# A nanobody against a cyclophilin-like domain

The target, a cyclophilin-like domain-containing protein from Chitinophaga (possibly one domain of it): MSTVTIIAGIPCKPFDRQKAESGAPVISRNALRLVDFYFFNTHDDQPLYGQLQGDYCPRRYTETGKYFTDGSDSEYDLFIMPTTTTMYCSVYLEDGRFITGNTLYETREQAESDLVDGSWVGEVKFNI

The starting nanobody (VHH): EVQLVESGGGLVQAGGSLRLSCVASGITISDDPLAWYRQPPGNERDWVATIFDGETYYADSVKGRFTVSRDNAKNTLYLQMNSLEPEDTATYYCWDLDHSIWGQGTLVTVSS

Modelled complex:
Amino acid sequence: MSTVTIIAGIPCKPFDRQKAESGAPVISRNALRLVDFYFFNTHDDQPLYGQLQGDYCPRRYTETGKYFTDGSDSEYDLFIMPTTTTMYCSVYLEDGRFITGNTLYETREQAESDLVDGSWVGEVKFNI
Amino acid sequence: EVQLVESGGGLVQAGGSLRLSCVASGITISDDPLAWYRQPPGNERDWVATIFDGETYYADSVKGRFTVSRDNAKNTLYLQMNSLEPEDTATYYCWDLDHSIWGQGTLVTVSS
Repeated sequence: MSTVTIIAGIPCKPFDRQKAESGAPVISRNALRLVDFYFFNTHDDQPLYGQLQGDYCPRRYTETGKYFTDGSDSEYDLFIMPTTTTMYCSVYLEDGRFITGNTLYETREQAESDLVDGSWVGEVKFNI
Repeated sequence: EVQLVESGGGLVQAGGSLRLSCVASGITISDDPLAWYRQPPGNERDWVATIFDGETYYADSVKGRFTVSRDNAKNTLYLQMNSLEPEDTATYYCWDLDHSIWGQGTLVTVSS
């Protein structure tokens, strides 16, 4: 069970290097978006250089996205914002119940091309 | 050139309703995380509501009474405020988290 930090109402998870490098959106505790970052391959206790929106130059962080090396909280600490992905499926009504098709499509148009009479396109959201 | 402009504030009796608007110009806000904050007289700015990635989030003090929404065609963020209480009196600001800009705010006064 991951710890959640609420930033501007958004339930954010601890910073994770792999998720950030894979494109997950990153936000600071004081609600500034991380615009760019880079990890240096050094044995430094602050190998992450990250630039928050509005900064002129990057700030230095621990590998876990903490601004201070002693573990103290900072308004600049970094967190992973939740991301949703929308997929699409066919939906129809049978005996008063909604039934979905078994295929999830990446676009609405794909789902529309596979509809049968009496069905329509539904959306399925995944949190990642 | 980039602006967020709040409107819709005013004086209202307790129990009343208001709808606030925040119109963006110079930027497109259609997928941005957007928030409403409020600053009560003599106090710091408090978070009120956020809309992000198709989800809405609310401060405990406004849940069930306030609804945040957006109209991407009008490049506008809304806050519907129902069952207003004197404690809701504040200047309301919209905030675009991706562009780090605030509007000038719109004053809401709720009288008892």

In the starting complex, the binder's framework Trp47 and CDR2 covered target Ala8 to Pro11. CDR1 and CDR2 met target Met81, CDR2 reached target Thr84, and CDR3 faced target Arg33 and Gln53.

All structures and outcomes here were computed, and none was tested experimentally. Numbering runs sequentially along each chain and follows no antibody scheme. Every edit was made in the binder, on the best design so far, called the current lead.

## The three CDR loops

The first variant carried L97I in CDR3, where Leu97 only grazed target Ala8, Ile10, Ile27 and Arg33. The edit likely left complex formation unaffected, and the lead stood. Ile97 packed against target Ala8, suggesting that either aliphatic isomer suited this mostly nonpolar patch.

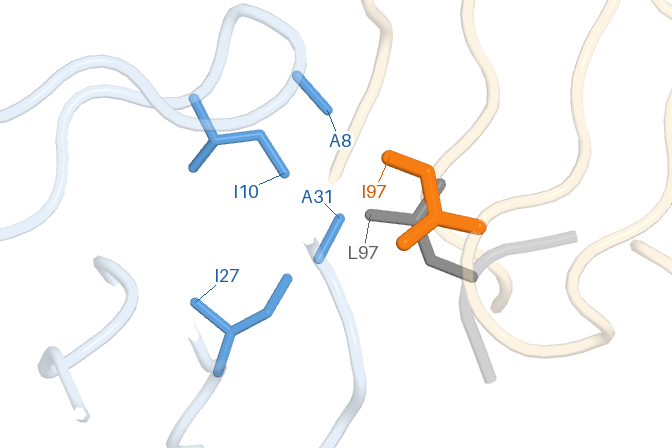
L97I beside target Ala8, Ile10, Ile27 and Ala31, with the old side chain gray, the new one orange and target residues blue. These views use one predicted model apiece and draw its polar contacts as dashes; some don't hold up in repeat predictions, and the text doesn't count them.

D53N/S100E changed CDR2 Asp53, which hydrogen-bonded to target Thr84, including its backbone, and CDR3 Ser100, which lay against target Gln53. As a result, predicted affinity fell sharply. No reliable binding arrangement emerged, so the loss of one negative charge could not be separated from the arrival of another.

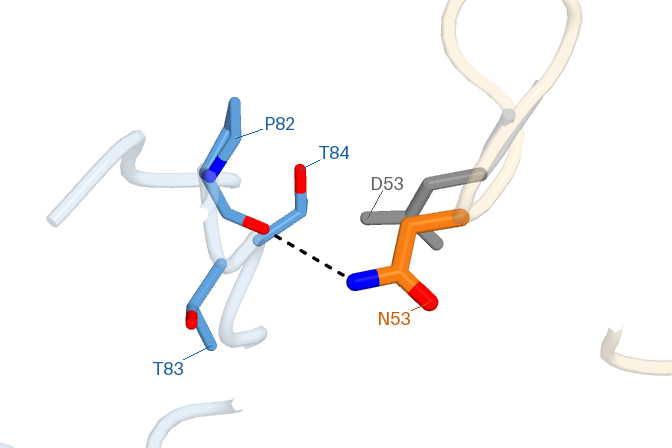
D53N with target Pro82, Thr83 and Thr84.

P33A/E55N replaced CDR1 Pro33, which rested on target Met81, and CDR2 Glu55, which had no stable contact. The pair may have made the binder more potent in the predictions, and it became the current lead. Ala33 only brushed target Ile10 and Met81, while Asn55 hydrogen-bonded to target Asn127. Binder Phe52 traded target Ile10 for Pro25. Either the new bond or extra room beside Phe52 could have helped.

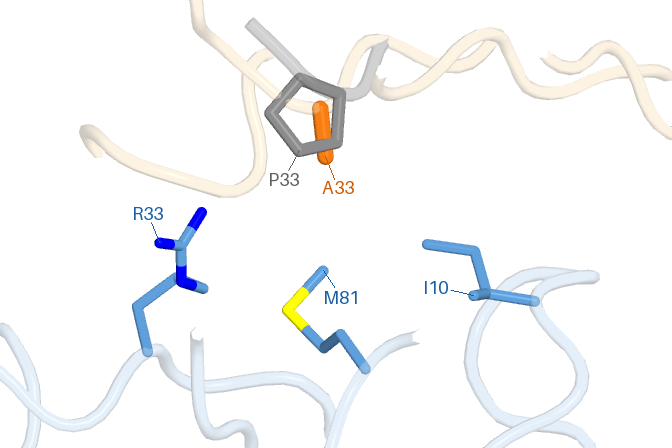
P33A with target Ile10, Arg33 and Met81.

L97R/D98Y altered two CDR3 neighbors: Leu97, now against target Ala8, and Asp98, which packed and formed a salt bridge with target Arg33. The edits were predicted to disfavor complex formation strongly, and no dependable pose remained. Removing an acid while adding a positive charge near the target's arginine was a plausible cause, as was added bulk.

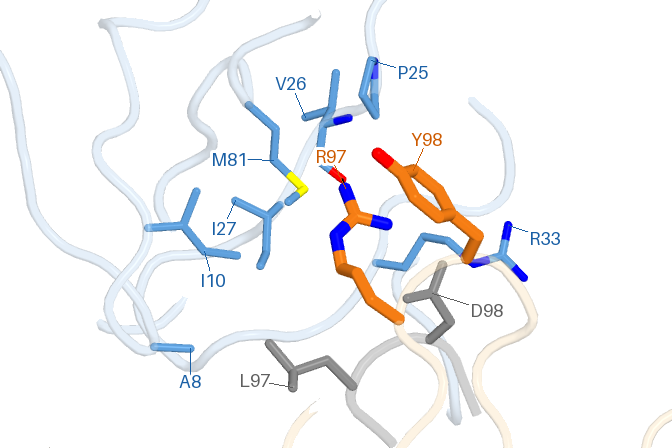
L97R/D98Y with target Ala8, Ile10, Pro25, Ile27, Arg33 and Met81.

## Around target Met81, Thr84 and Ala31

F52W enlarged the CDR2 ring that lay on target Pro25 and Met81. With this edit, predicted affinity increased, and the variant took the lead. Trp52 packed against target Ile10, Pro25, Met81 and Pro82 and hydrogen-bonded to the Pro82 backbone. Binder Leu97 gained packing on target Ile27 and Arg33, while Tyr57 lost target Ile10. The indole probably suited this spot because it combines a broad nonpolar face with an NH donor.

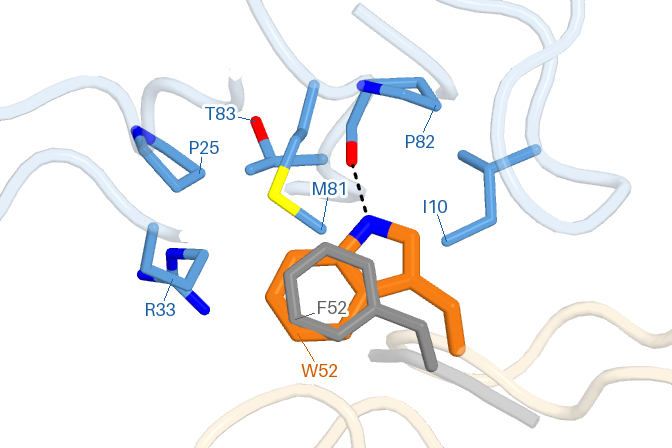
F52W with target Ile10, Pro25, Arg33, Met81, Pro82 and Thr83.

D31N/L97I changed CDR1 Asp31, which had no lasting contact, and Leu97, by then against target Ile27, Ala31 and Arg33. The pair may have raised the binder's modelled potency, and both edits were carried forward. Asn31 found no steady partner either, and Ile97 packed only on target Ala31. The contacts did not explain the gain.

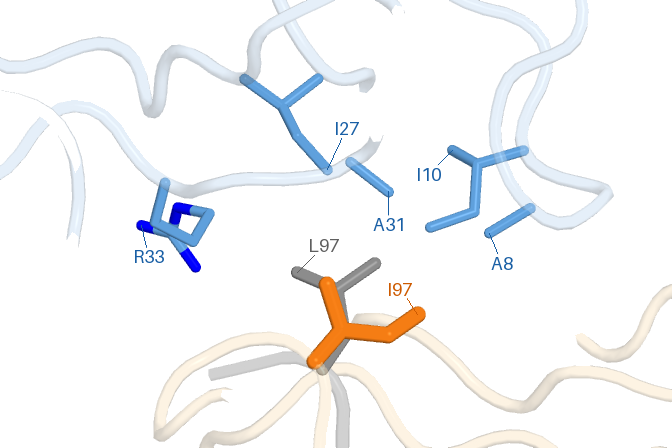
L97I with target Ala8, Ile10, Ile27, Ala31 and Arg33.

D53E/I97L lengthened Asp53, which packed on target Thr83 and hydrogen-bonded with Thr84, and reverted Ile97, which touched target Ala31. The pair likely disfavored complex formation, so the lead was unchanged. Glu53 still bonded to target Thr84 but lost the Thr83 packing and the bond from its own backbone. Leu97 regained target Ile27 and Arg33. The longer acid may have fitted less snugly, though the reversion could also have mattered.

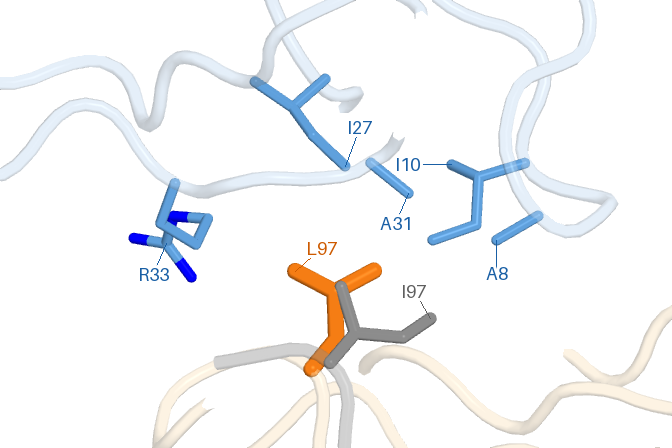
I97L with target Ala8, Ile10, Ile27, Ala31 and Arg33.

A33K/D53E replaced Ala33, in light contact with target Ile10 and Met81, and Asp53, beside target Thr83 and Thr84. Computed affinity dropped steeply as a result, and the binder could not be placed with confidence. Since Glu53 had allowed a pose before, suspicion fell on Lys33, a long, charged side chain near nonpolar residues and target Arg33.

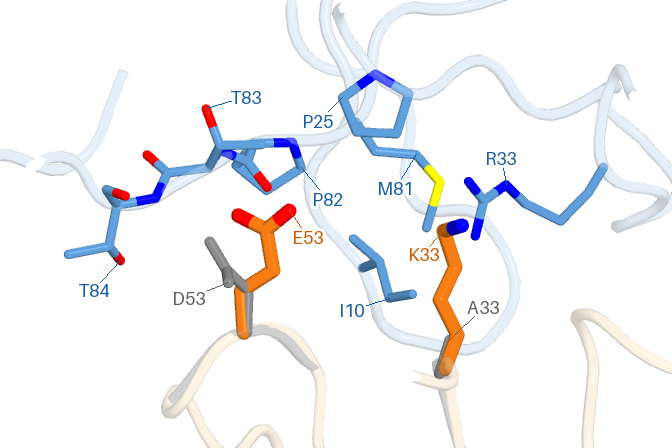
A33K/D53E laid onto the earlier design's pose, with target Ile10, Pro25, Arg33, Met81, Thr83 and Thr84.

## Target Arg33, Asn127 and neighboring contacts

N55Q/D98N changed Asn55, hydrogen-bonded to target Asn127, and Asp98, salt-bridged to target Arg33. The variant appeared about as potent as the current lead in the predictions and was not kept. Gln55 had no stable partner, while Asn98 packed and hydrogen-bonded with target Arg33. Apparently neither the Asn127 bond nor a full charge at binder position 98 was essential.

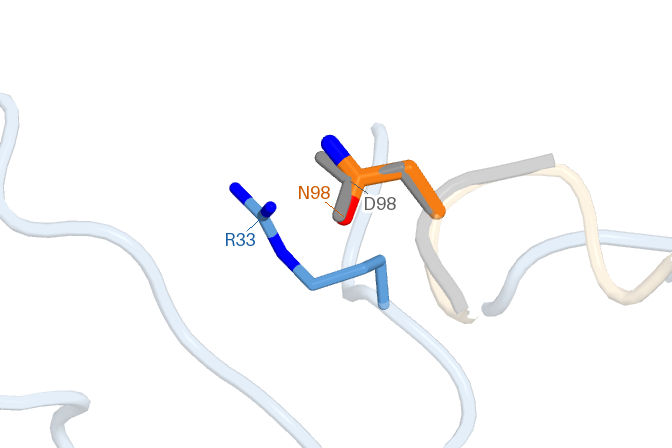
D98N with target Arg33.

W52F/N55E restored two starting residues, replacing Trp52, which spanned target Ile10, Pro25, Met81 and Pro82, and Asn55, the partner of target Asn127. The pair was predicted to disfavor complex formation. Phe52 lost both the packing and the hydrogen bond at target Pro82, and Glu55 formed a salt bridge with target Lys125. That ion pair evidently did not make up for what was lost.

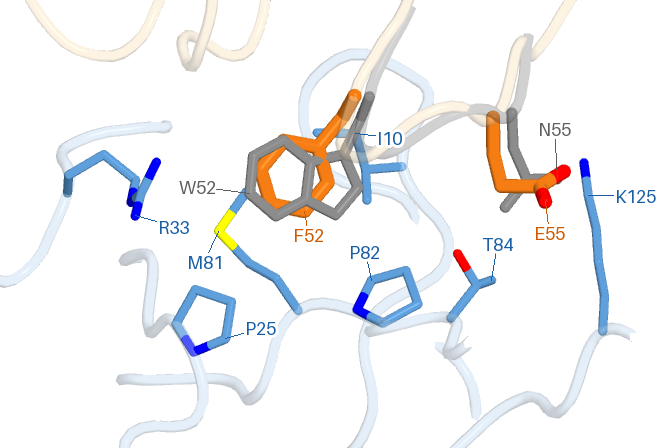
W52F/N55E with target Ile10, Pro25, Met81, Pro82 and Lys125.

I97P/D98S replaced Ile97, on target Ala31, and Asp98, paired with target Arg33. As a result, predicted affinity decreased greatly, with no credible pose. Proline removes a backbone NH and may have distorted CDR3, while serine may have been too short to engage the arginine.

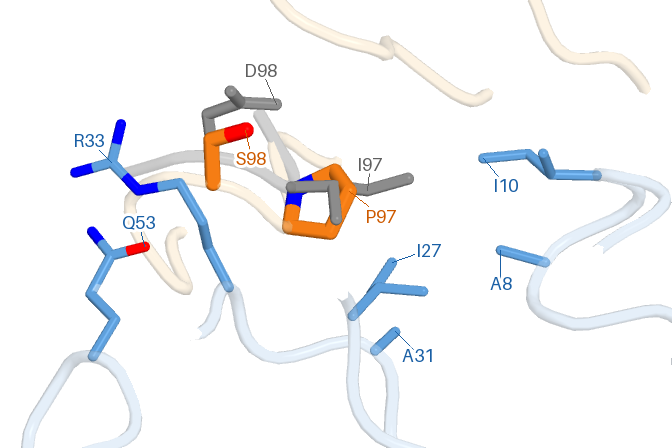
I97P/D98S with target Ala8, Ile10, Ile27, Ala31, Arg33 and Gln53.

D53E/I97F enlarged both Asp53, at target Thr83 and Thr84, and Ile97, at target Ala31. The pair may have left the binder less potent, according to the predictions. Glu53 kept the Thr83 packing and a bond to the Thr84 backbone, but again lost the bond from its own backbone. Phe97 covered target Ala8, Ile27 and Ala31. Binder Tyr57 gained target Ile10 and Ser100 gained target Gln53, while Asp98 stopped packing on target Arg33. Broader contact did not help, perhaps because the longer acid or the ring disturbed its surroundings.

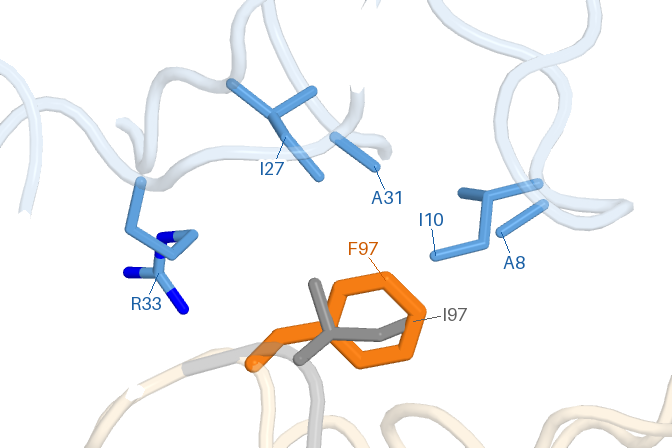
I97F with target Ala8, Ile10, Ile27, Ala31 and Arg33.

## Target Ala8 to Pro11, Pro82 and Gln53

T50F/H99T changed CDR2 Thr50, which hydrogen-bonded to the backbone of target Ala8 and packed on Ile10, and CDR3 His99, which grazed target Gln53. The edits likely disfavored complex formation severely, and no trustworthy pose was found. Phenylalanine lacks threonine's hydroxyl and probably crowded the target backbone, although H99T could have contributed.

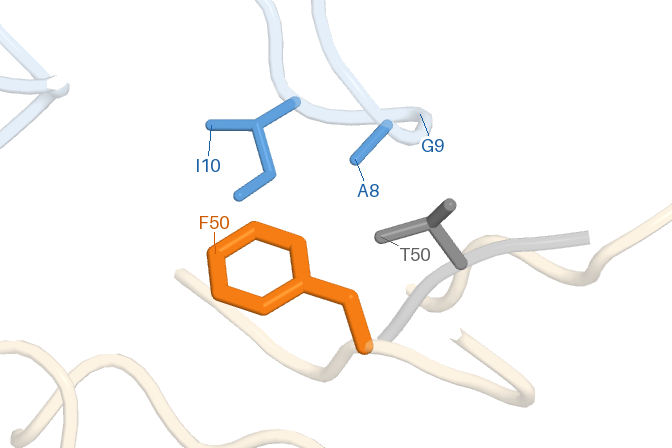
T50F with target Ala8, Gly9 and Ile10.

W52F/Y57M altered two CDR2 aromatics: Trp52, on the target patch around Met81 and Pro82, and Tyr57, on target Gly9 and Pro11. Modelled affinity fell by a large margin. Phe52 packed on target Ile10, Met81 and Pro82, but lost Pro25 and the hydrogen bond. Met57 kept only target Gly9, and binder Asp53 gained packing on target Thr84. The drop exceeded that of W52F/N55E, hinting that a flat ring against target Pro11 mattered too.

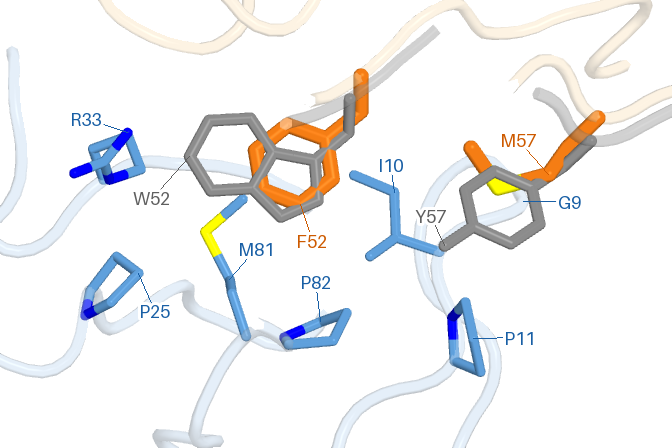
W52F/Y57M with target Gly9, Ile10, Pro11, Pro25, Met81 and Pro82.

T50W/S100N replaced Thr50, at target Ala8 and Ile10, and Ser100, which now only skimmed target Leu32 and Gln53. The pair may have rendered the binder far less potent, as modelled, and it gave no convincing pose. Given how little Ser100 touched, a bulky ring at position 50 was again the likelier cause.

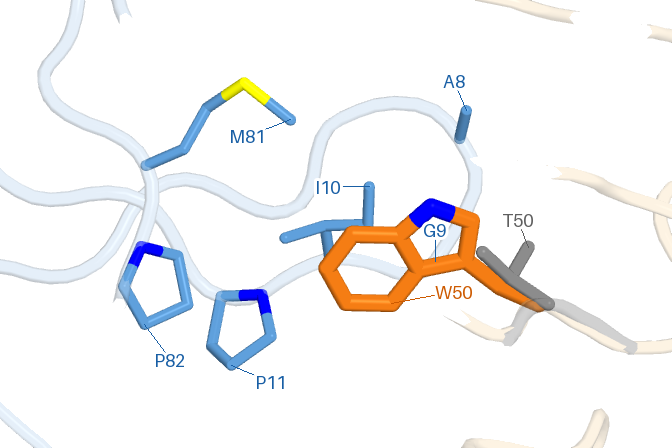
T50W laid onto the earlier design's pose, with target Ala8, Gly9, Ile10, Pro11 and Met81.

T50W/W52Q moved tryptophan along CDR2, replacing Thr50, bonded to target Ala8, and Trp52, which covered target Ile10, Pro25, Met81 and Pro82. This was predicted to disfavor complex formation heavily. Once more the binder had no reliable placement, suggesting that an indole at position 50 could not stand in for one at 52.

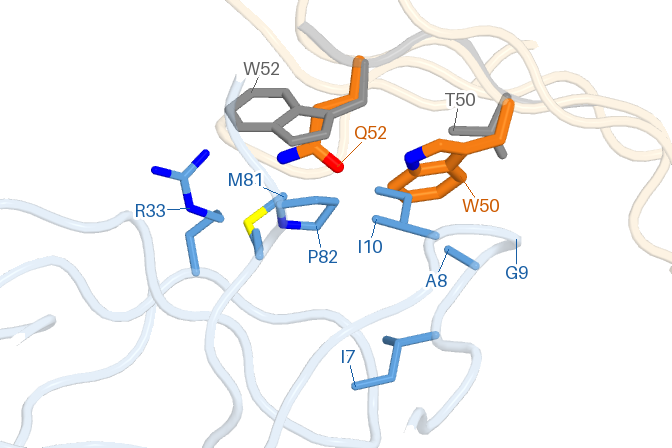
T50W/W52Q laid onto the earlier design's pose, with target Ala8, Gly9, Ile10, Met81 and Pro82.

W52Q alone removed the indole from that same target patch. As a result, predicted affinity decreased. Gln52 kept the bond to the target Pro82 backbone and packed on Ile10 and Met81, but no longer on Pro25 or Pro82. Binder Asp53 shifted its packing from target Thr83 to Thr84, Asn55 bonded to target Thr84, and Tyr57 gained target Ile10. A donor without the broad ring was apparently insufficient. Because a pose survived, T50W probably caused the previous variant's collapse.

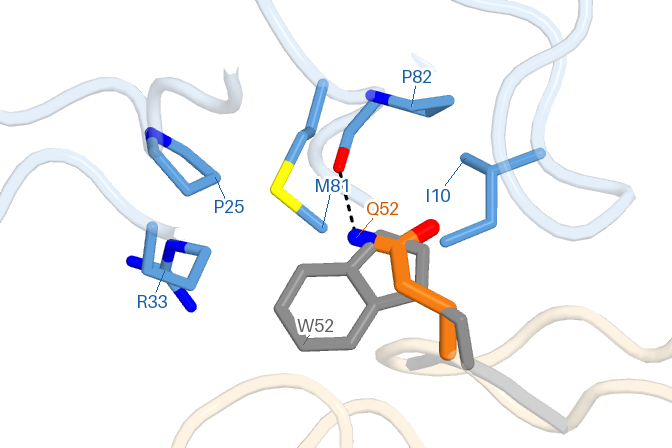
W52Q with target Ile10, Pro25, Arg33, Met81 and Pro82.

H99K replaced CDR3 His99, in slight contact with target Gln53. The binder appeared equally potent in the predictions, and the current lead stayed. Lys99 likewise only brushed target Gln53, so this position probably lay at the rim.

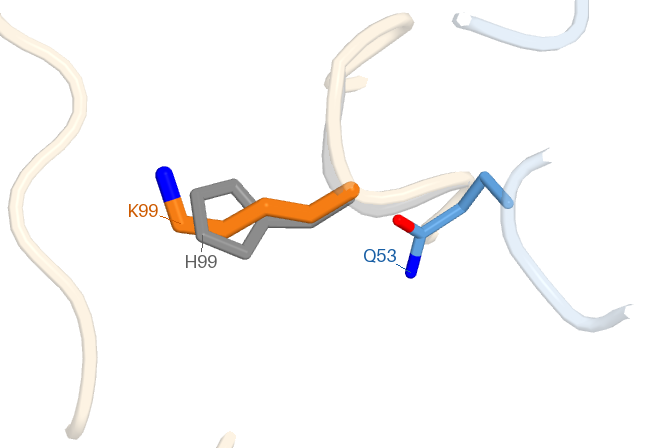
H99K with target Gln53.

## The whole interface

The best design carried D31N/P33A/F52W/E55N/L97I. It had a confidently modelled interface and was predicted to bind far better than the starting nanobody.

Its sequence: EVQLVESGGGLVQAGGSLRLSCVASGITISNDALAWYRQPPGNERDWVATIWDGNTYYADSVKGRFTVSRDNAKNTLYLQMNSLEPEDTATYYCWDIDHSIWGQGTLVTVSS

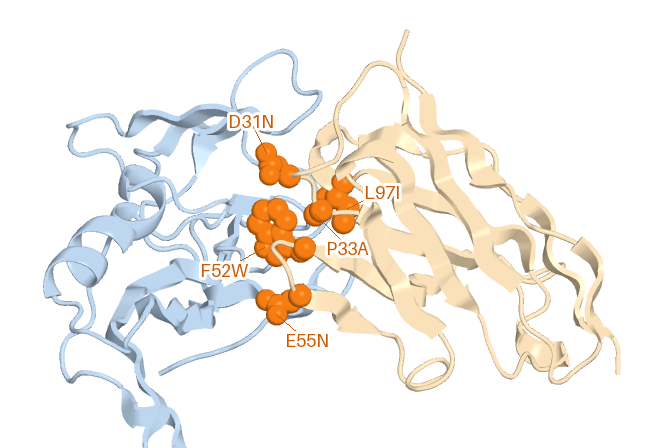
The whole final complex, with the target pale blue, the binder pale orange and side chains that differ from the start shown as orange spheres.

The predictions favored a binder that paired nonpolar packing with hydrogen bonds to the target backbone. The clearest preference was for tryptophan at binder position 52, covering target Ile10, Pro25, Met81 and Pro82 while bonding to the Pro82 backbone. Along target Ala8 to Pro11, the favored arrangement kept the small hydroxyl-bearing Thr50 and aromatic Tyr57, together with Trp47, which was never varied. At target Thr83 and Thr84, it kept the short acid Asp53.

In CDR3, the predictions favored a medium aliphatic residue at 97, which joined binder Trp95 against target Ala31, and aspartate or asparagine at 98, facing target Arg33. Binder position 33 did well with a small side chain, while 55 accepted glutamine and 99 accepted lysine.

The changes to avoid were large rings at binder position 50, lysine at 33, glutamate or asparagine at 53, arginine or proline at 97, tyrosine or serine at 98, and smaller replacements for Trp52 or Tyr57. Apart from position 52, these warnings came from paired edits, so the blame on any single residue remained an inference.